Fitting a helical minibinder to a Spo0A homolog

A binder for this site has to cover a greasy patch of leucine, valine, proline and phenylalanine while accommodating the charged side chains and exposed backbone around it. The site belongs to a stage 0 sporulation protein A (Spo0A) homolog from Bacillota, and the binder is a helical miniprotein of 66 residues. Every binding verdict here comes from evaluating predicted interfaces, so structures and outcomes alike are computed, not measured.

Target sequence: MAGEQLDVLIVDDQAGVRFLLEIVVKEAGHRVHTAQNGLEAIEFAQSKRPDLIFMDVRMPLIGGLEALGEIKATNSMVQIIIMTAYGSEKTVSEAMKKGAYCCIAKPFDVNEIKELLDKFVYWRSHLAETAAGGY

Starting binder sequence: SFSREEKIRIYRGLIRIYSGKFEGFTEALEEAEREGDEEAAEIARGLADDASFFTMLYRVLLDFAQ

Predicted structure:
Amino acid sequence: MAGEQLDVLIVDDQAGVRFLLEIVVKEAGHRVHTAQNGLEAIEFAQSKRPDLIFMDVRMPLIGGLEALGEIKATNSMVQIIIMTAYGSEKTVSEAMKKGAYCCIAKPFDVNEIKELLDKFVYWRSHLAETAAGGY
Amino acid sequence: SFSREEKIRIYRGLIRIYSGKFEGFTEALEEAEREGDEEAAEIARGLADDASFFTMLYRVLLDFAQ
């Protein structure tokens, strides 16, 4: 059963983290794009409308929670996974209130990323089939 | 050169080490923030970020070795 290929945006100010996530997402079979901060993420989401964004909370200029709010306000179909190293209940609560798909902890687990991608693809494929054909 | 099994053991050990460092530096960051020590907080944050990166690096390398 062939999986759907996603356009995935990775947003993190640390080049090494972007590189590692890019490797993991590409190995899972998806197209990858990157951004270095919240402003670039907002601009990318407005013009390209990715399927899924992995976005760090703590970035210079515009942080991840502000970018999340802006992106969801202009494109509710884009799904955003917030990544946080210093996550408190407050950070997670704010992210979910702003419409994040979910939150994950940094340092990330490779299998957790792969499972999230697979689950997202599976869920979208089944919703599309259910809506179109009544499966 | 290390065998596949030796690489796996090494990567797991490094993951344990850097994960522990991340926890310790995160605790130091929280203490510095409670004390209002901005210089100590910036140092601890940098160390925690480095430990987090190496944890992620060796998790990726472990995945490739398996």

The binder's second helix makes most of the initial contacts. Its Phe53, Leu57 and Val60 gather around target Leu20, while Ser52, Thr55 and Met56 meet target Pro107. Farther along, binder Arg59, Asp63 and Phe64 reach the more polar rim. Each variant is compared with the reference, the best design so far, which at first is the starting binder. All mutations are in the binder.

The first variant has isoleucine in place of Phe22, glycine in place of Arg59 and proline in place of Asp63. The predicted outcome is a loss of binding, and the variant cannot be placed reliably on the target. In the reference, Phe22 rests on target Pro107, Arg59 hydrogen-bonds to the backbone of target Pro107 and Phe108, and Asp63 forms a salt bridge with target Lys114. Glycine and proline cannot supply those polar contacts, and both tend to destabilize helices.

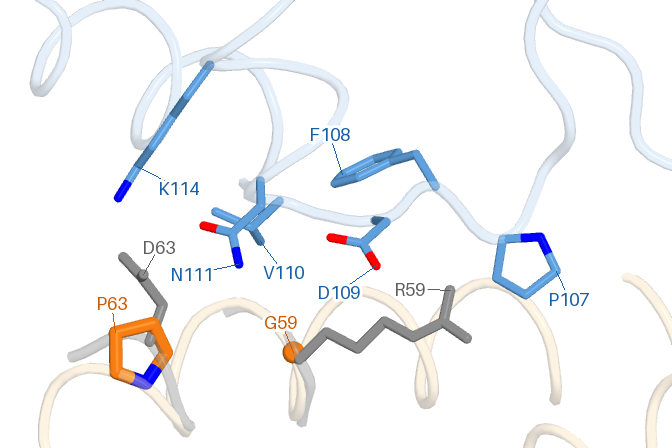
Gly59 and Pro63 are overlaid on the reference pose near target Pro107, Phe108 and Lys114, with old side chains gray, new ones orange and target residues blue. These views use one predicted model apiece and draw its polar contacts as dashes; the discussion ignores those that don't recur across predictions.

With aspartate in place of Arg45 and tryptophan in place of Met56, the complex is predicted to hold less tightly than the reference. No dependable binding geometry emerges. Aspartate should relieve the repulsion between Arg45 and target Arg58, so suspicion falls on tryptophan, which may be too bulky for the space methionine fills among target Val17, Pro107 and Phe108.

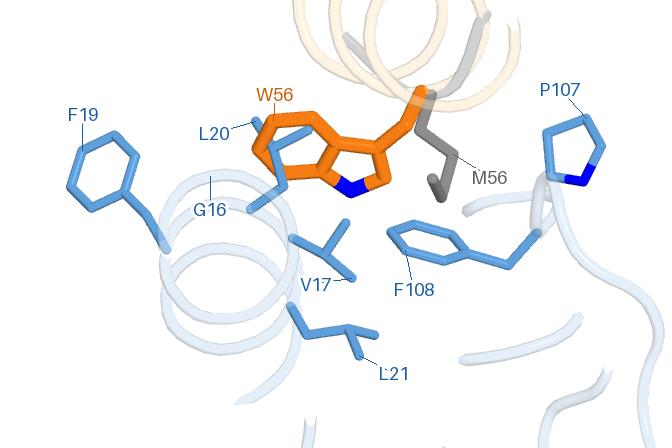
Tryptophan in place of Met56 is overlaid on the reference pose near target Val17, Pro107 and Phe108.

Introduce serine in place of Asp49, valine in place of Ser52 and leucine in place of Asp63, and predicted binding declines. The variant's position is uncertain. Asp49 only grazes target Gln14, and Ser52 lies against target Pro107. The clearest chemical cost is at position 63, where leucine cannot pair with target Lys114, though that alone may not explain the result.

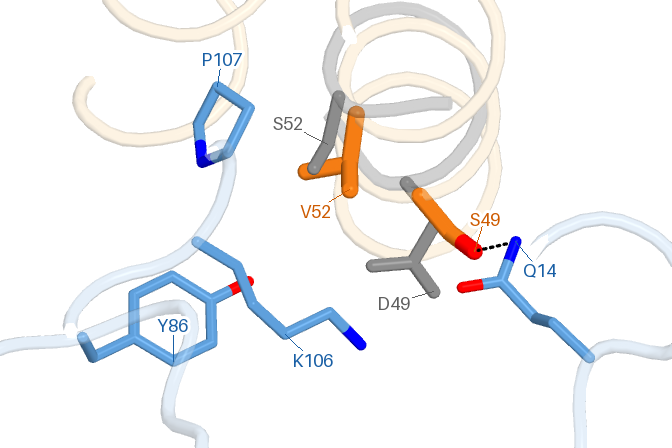
Binder Val52 and Ser49 appear with target Gln14, Tyr86 and Pro107.

With arginine in place of Glu23, phenylalanine in place of Tyr58 and glutamate in place of Asp63, the interface is expected to become stronger. Positions 23 and 58 make no lasting target contact before or after. Glu63, like the aspartate, touches target Val110 and pairs with target Lys114, so the contacts do not explain the gain. Glutamate's longer reach and greater preference for helices may contribute. All three mutations carry forward into the new reference.

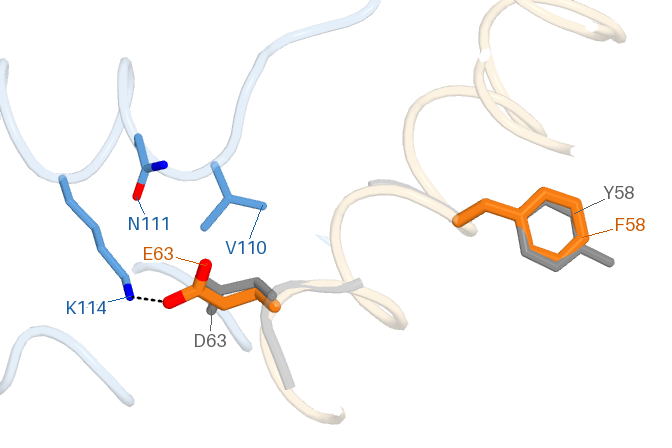
Binder Glu63 and Phe58 are shown with target Val110, Asn111 and Lys114.

Putting leucine in place of Ala48 and valine in place of Met56 leaves the binder's modelled hold far looser. Ala48 sits against target Tyr86 in the reference, and Met56 against target Pro107 and Phe108, but the variant finds no convincing fit. Leucine may crowd the tyrosine, while short, branched valine probably cannot reach as far as methionine.

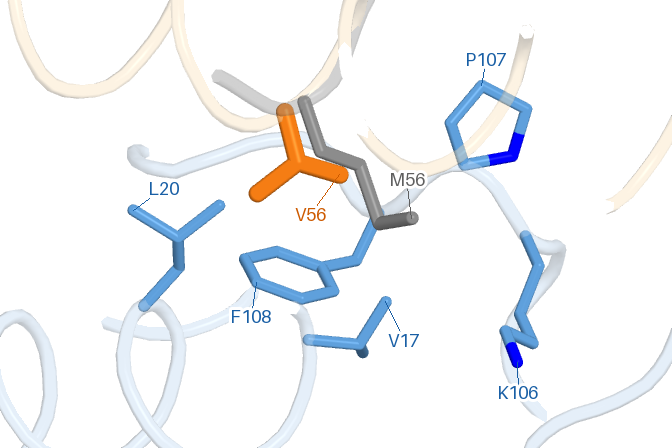
Valine in place of Met56 is shown with target Val17, Pro107 and Phe108.

The change to arginine in place of Leu29 and isoleucine in place of Met56 is predicted to hurt binding badly. The complex has no trustworthy arrangement. Leu29, on the first helix, normally touches target Tyr86, and arginine brings a charge to that contact. Isoleucine is about as large as methionine but branches next to the backbone, which may suit the surface of target Pro107 and Phe108 poorly.

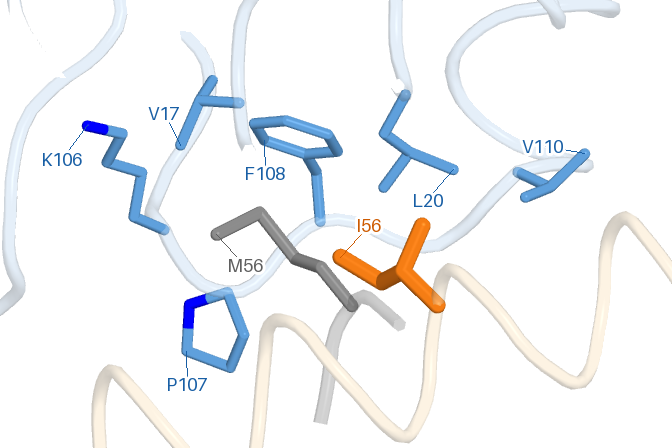
Isoleucine in place of Met56 is shown with target Leu20, Pro107 and Phe108.

For methionine in place of both Arg59 and Val60, the computed outcome is a loss of binding. Met59 leans on target Asp109 but gives up arginine's backbone hydrogen bonds. Met60 keeps target Val110 and loses target Leu20. Binder Ser52, Leu57 and Phe64 also lose packing, and new hydrogen bonds to target Gln14 and Asn111 apparently do not compensate.

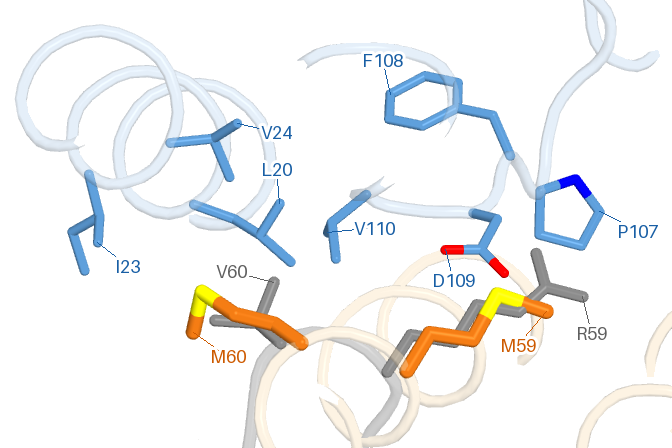
Binder Met59 and Met60 appear with target Leu20, Asp109 and Val110.

A variant with isoleucine in place of Met56 and alanine in place of Leu57 is predicted to bind far less tightly than the reference. Its placement is unresolved. These neighbors normally cover both parts of the greasy patch, Met56 at target Pro107 and Phe108, and Leu57 at target Leu20. Reshaping one while shortening the other plausibly undermines the center of the interface.

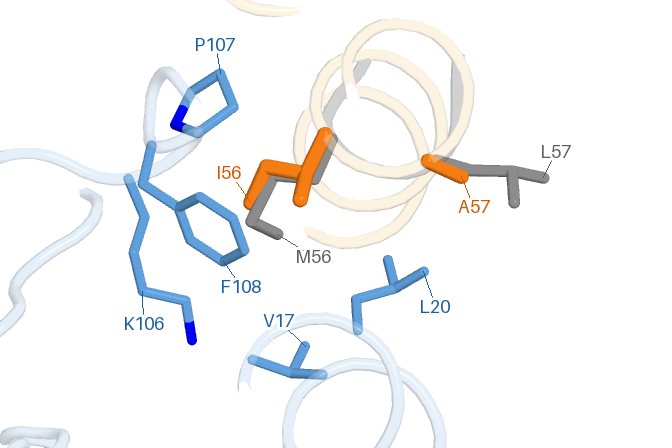
Binder Ile56 and Ala57 are overlaid on the reference pose near target Leu20, Pro107 and Phe108.

Introduce leucine in place of Arg45, methionine in place of Val60 and aspartate in place of Glu63, and you get a decline in predicted binding. Leu45 still touches target Arg58 and Tyr86, shedding the charge repulsion but also a backbone hydrogen bond to the tyrosine. Met60 keeps valine's partners. Asp63 retains the salt bridge but leaves target Val110, and binder Phe64 leaves target Ile23, suggesting poorer packing at this end of the helix.

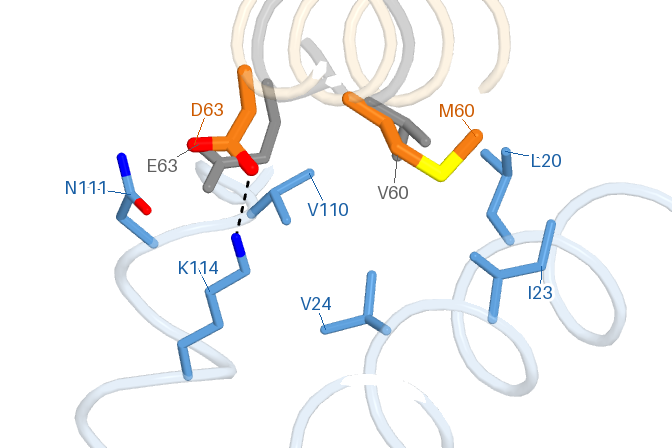
Binder Met60 and Asp63 are shown with target Leu20, Val110 and Lys114.

With phenylalanine in place of Val60 and leucine in place of Phe64, the modelled interface becomes weaker. Phe60 adds target Val24 to its partners, but Leu64 keeps neither of the old ring's contacts with target Ile23 and Glu27. Binder Phe53 and Leu57 come away from target Leu20, and binder Glu63 approaches the like-charged target Asp109. A larger side chain may gain a contact while displacing its neighbors.

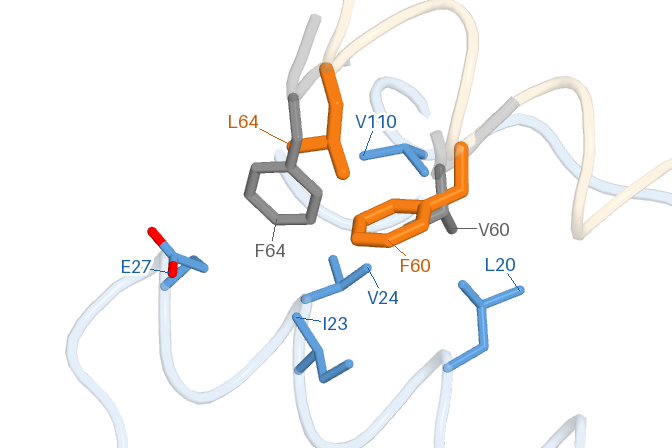
Binder Phe60 and Leu64 appear with target Leu20, Ile23, Val24 and Glu27.

Aspartate in place of Ala48, together with glutamine in place of Glu63, leaves the predicted hold about as it was. Position 48 loses target Tyr86, and binder Phe22 loses target Ala85. Gln63 stays on target Val110 without the salt bridge to target Lys114, which suggests that a negative charge is dispensable here. The reference stays unchanged.

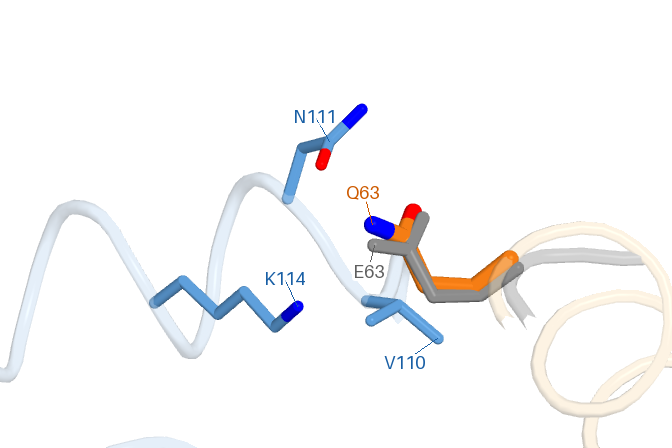
Glutamine in place of Glu63 is shown with target Val110, Asn111 and Lys114.

The change to tyrosine in place of Phe53 and methionine in place of Val60 sharply hurts predicted binding. No reliable complex results. Phe53 lies against target Gly16 and Leu20, where an added hydroxyl may find neither room nor a partner. The earlier Met60 variants keep a defined position, which casts suspicion on tyrosine without isolating it.

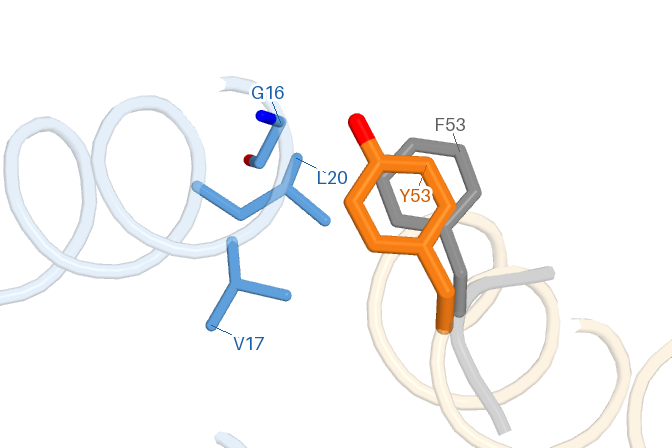
Tyrosine in place of Phe53 is overlaid on the reference pose near target Gly16, Val17 and Leu20.

For tryptophan in place of Thr55 and isoleucine in place of Arg59, the predicted outcome is a large loss of binding. How the variant would sit is unclear. Tryptophan may overfill threonine's place against target Pro107, while isoleucine's side chain cannot hydrogen-bond to the target backbone as arginine's does.

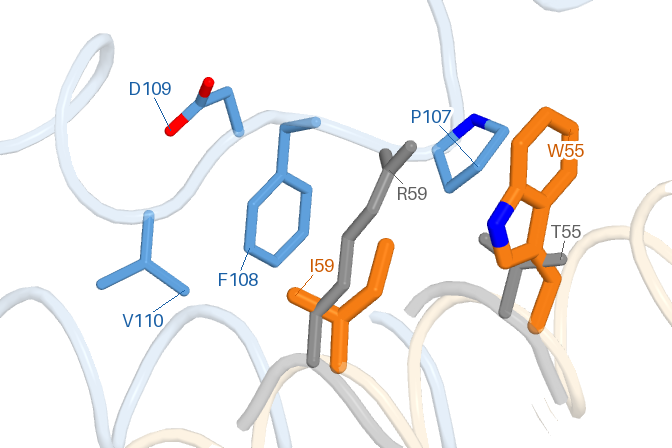
Binder Trp55 and Ile59 appear with target Pro107, Phe108 and Asp109.

With glutamate in place of Arg59 and tyrosine in place of Phe64, the complex is expected to hold far less tightly. The model settles on no credible orientation. Glutamate removes the hydrogen-bond donor and would put a negative charge near target Asp109. Tyrosine adds a hydroxyl to the ring that meets target Ile23 and Glu27, and its share of the loss is unknown.

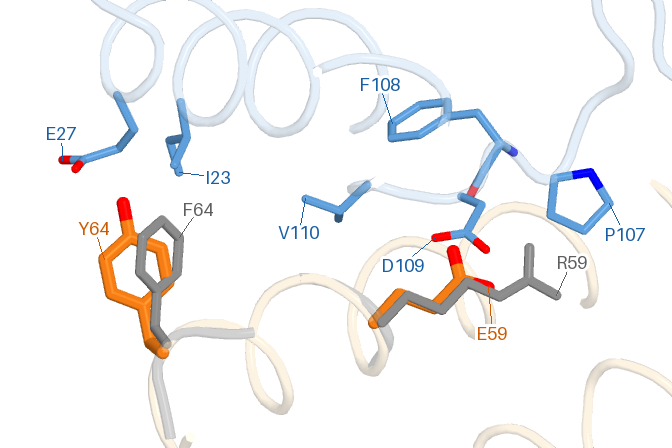
Binder Glu59 and Tyr64 are overlaid on the reference pose near target Ile23, Glu27 and Asp109.

Introduce tyrosine in place of Arg59 and histidine in place of Glu63, and predicted binding improves. Tyr59 trades the backbone hydrogen bonds for packing against target Phe108 and Asp109. His63 keeps target Val110 and now touches and hydrogen-bonds to both target Glu27 and Lys114. Histidine can donate and accept hydrogen bonds, which may suit a spot between opposite charges. Both mutations enter the new reference.

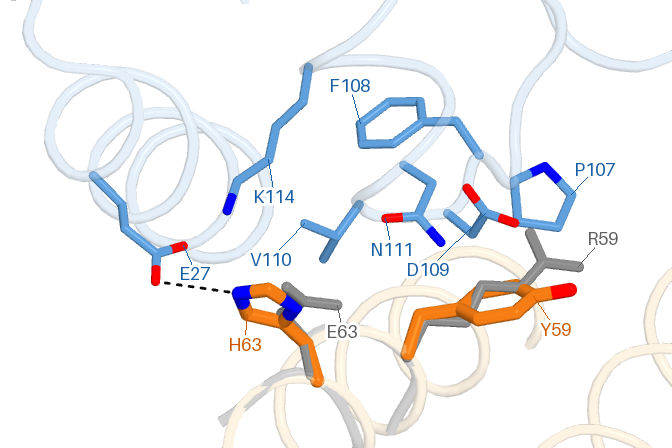
Binder Tyr59 and His63 are shown with target Glu27, Phe108, Asp109 and Lys114.

With valine in place of Thr55 and arginine in place of Tyr59, the computed interface becomes stronger. Val55 stays on target Pro107, offering that nonpolar ring a methyl group instead of a hydroxyl. Arg59 recovers its backbone hydrogen bonds and now also forms a salt bridge with target Asp109, although binder Phe22 loses target Ala85. Either mutation could account for the gain, and this variant becomes the reference.

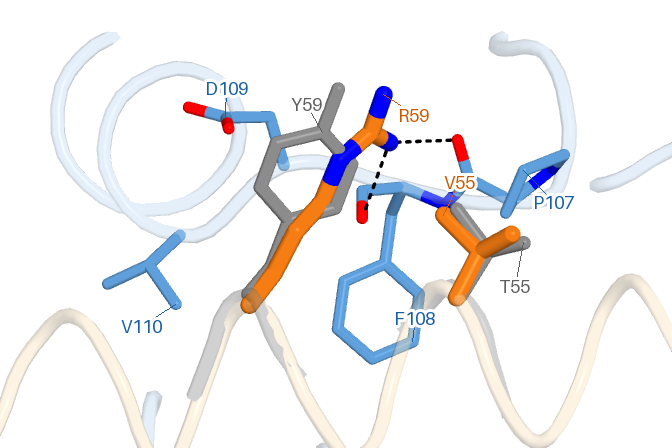
Binder Val55 and Arg59 appear with target Pro107, Phe108 and Asp109.

Tyrosine in place of Arg45, histidine in place of Arg59 and arginine in place of Phe64 leave the predicted hold far looser. Tyr45 packs against target Arg58, Ala85 and Tyr86 and hydrogen-bonds to target Thr84, while Arg64 exchanges the ring's packing for a salt bridge with target Glu27. However, His59 merely touches target Asp109, binder His63 loses target Glu27, and binder Met56 loses target Val17. New contacts at the edge seem a poor trade for these.

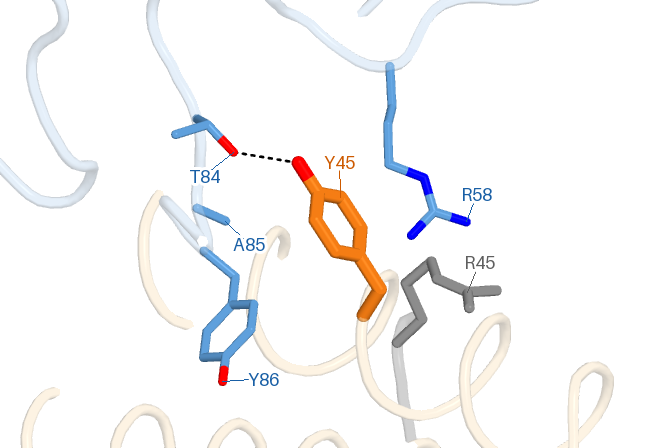
Tyrosine in place of Arg45 is shown with target Arg58, Thr84, Ala85 and Tyr86.

The change to asparagine in place of Arg23, isoleucine in place of Val55 and phenylalanine in place of Val60 greatly hurts modelled binding. Position 23 still has no consistent partner, and Ile55 keeps target Pro107. Phe60 spreads from target Leu20 onto Ile23, Val24 and Val110. Meanwhile, binder Arg59 and His63 lose their respective hydrogen bonds to target Phe108 and Glu27, and binder Met56 trades target Val17 for Lys106. Again, bulk at position 60 may disturb the surrounding fit.

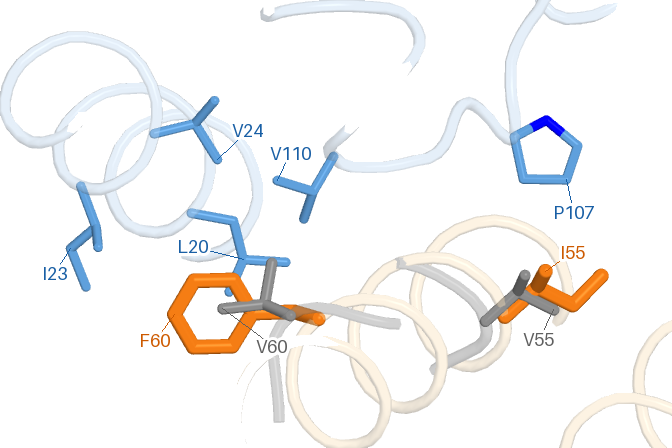
Binder Phe60 and Ile55 appear with target Leu20, Ile23, Val24 and Pro107.

For glycine in place of Met56 and glutamate in place of Leu57, the predicted outcome is a large loss of binding. The variant has no well-defined seat on the target. Glycine removes the side chain that meets target Val17, Pro107 and Phe108, and glutamate would press a charge against target Leu20. Both probably weaken the hydrophobic center.

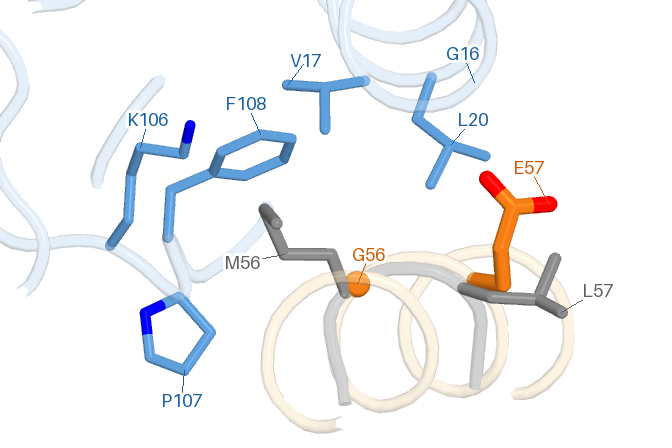
Binder Gly56 and Glu57 are overlaid on the reference pose near target Val17, Leu20, Pro107 and Phe108.

The best design overall is the reference formed by adding Val55 and restoring Arg59. It differs from the start by Arg23, Val55, Phe58 and His63, has a confidently modelled interface, and is predicted to bind far better.

Final binder sequence: SFSREEKIRIYRGLIRIYSGKFRGFTEALEEAEREGDEEAAEIARGLADDASFFVMLFRVLLHFAQ

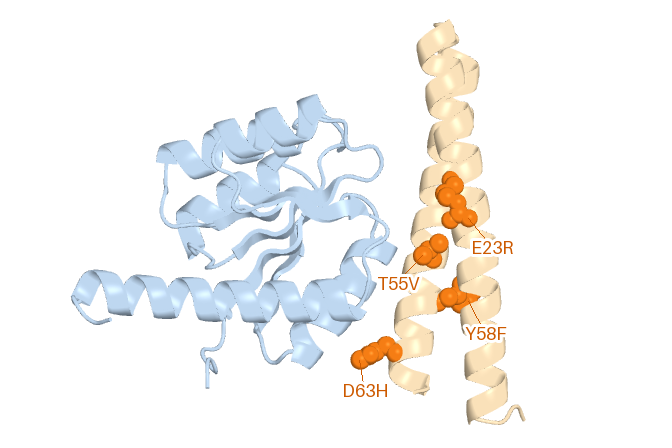
The whole final complex has the target in pale blue, the binder in pale orange and the side chains that differ from the start as orange spheres.

The predictions favor a helix with a closely fitted hydrophobic face. Binder Phe53, Leu57 and a compact Val60 surround target Leu20, and a flexible, unbranched Met56 reaches target Val17, Pro107 and Phe108. Binder Phe22 and small side chains at 52 and 55 cover target Pro107, while binder Phe64 lies on target Ile23 and Glu27. At the rim, the predictions favor arginine at 59 to engage the target backbone and Asp109, although tyrosine also appears in an improved variant. At 63 they favor a polar side chain that reaches target Val110, with histidine also linking target Glu27 and Lys114.

Because the mutations come in groups, the warnings are inferences. Every variant that replaces Met56, Leu57 or Phe64, or enlarges Val60, has weaker predicted binding, and none that removes the repulsion at binder Arg45 comes out ahead. The predictions argue against glycine or proline in the binding helix, charge in the hydrophobic center, an acid at position 59, and extra contacts won at the expense of the central packing and its neighboring hydrogen bonds.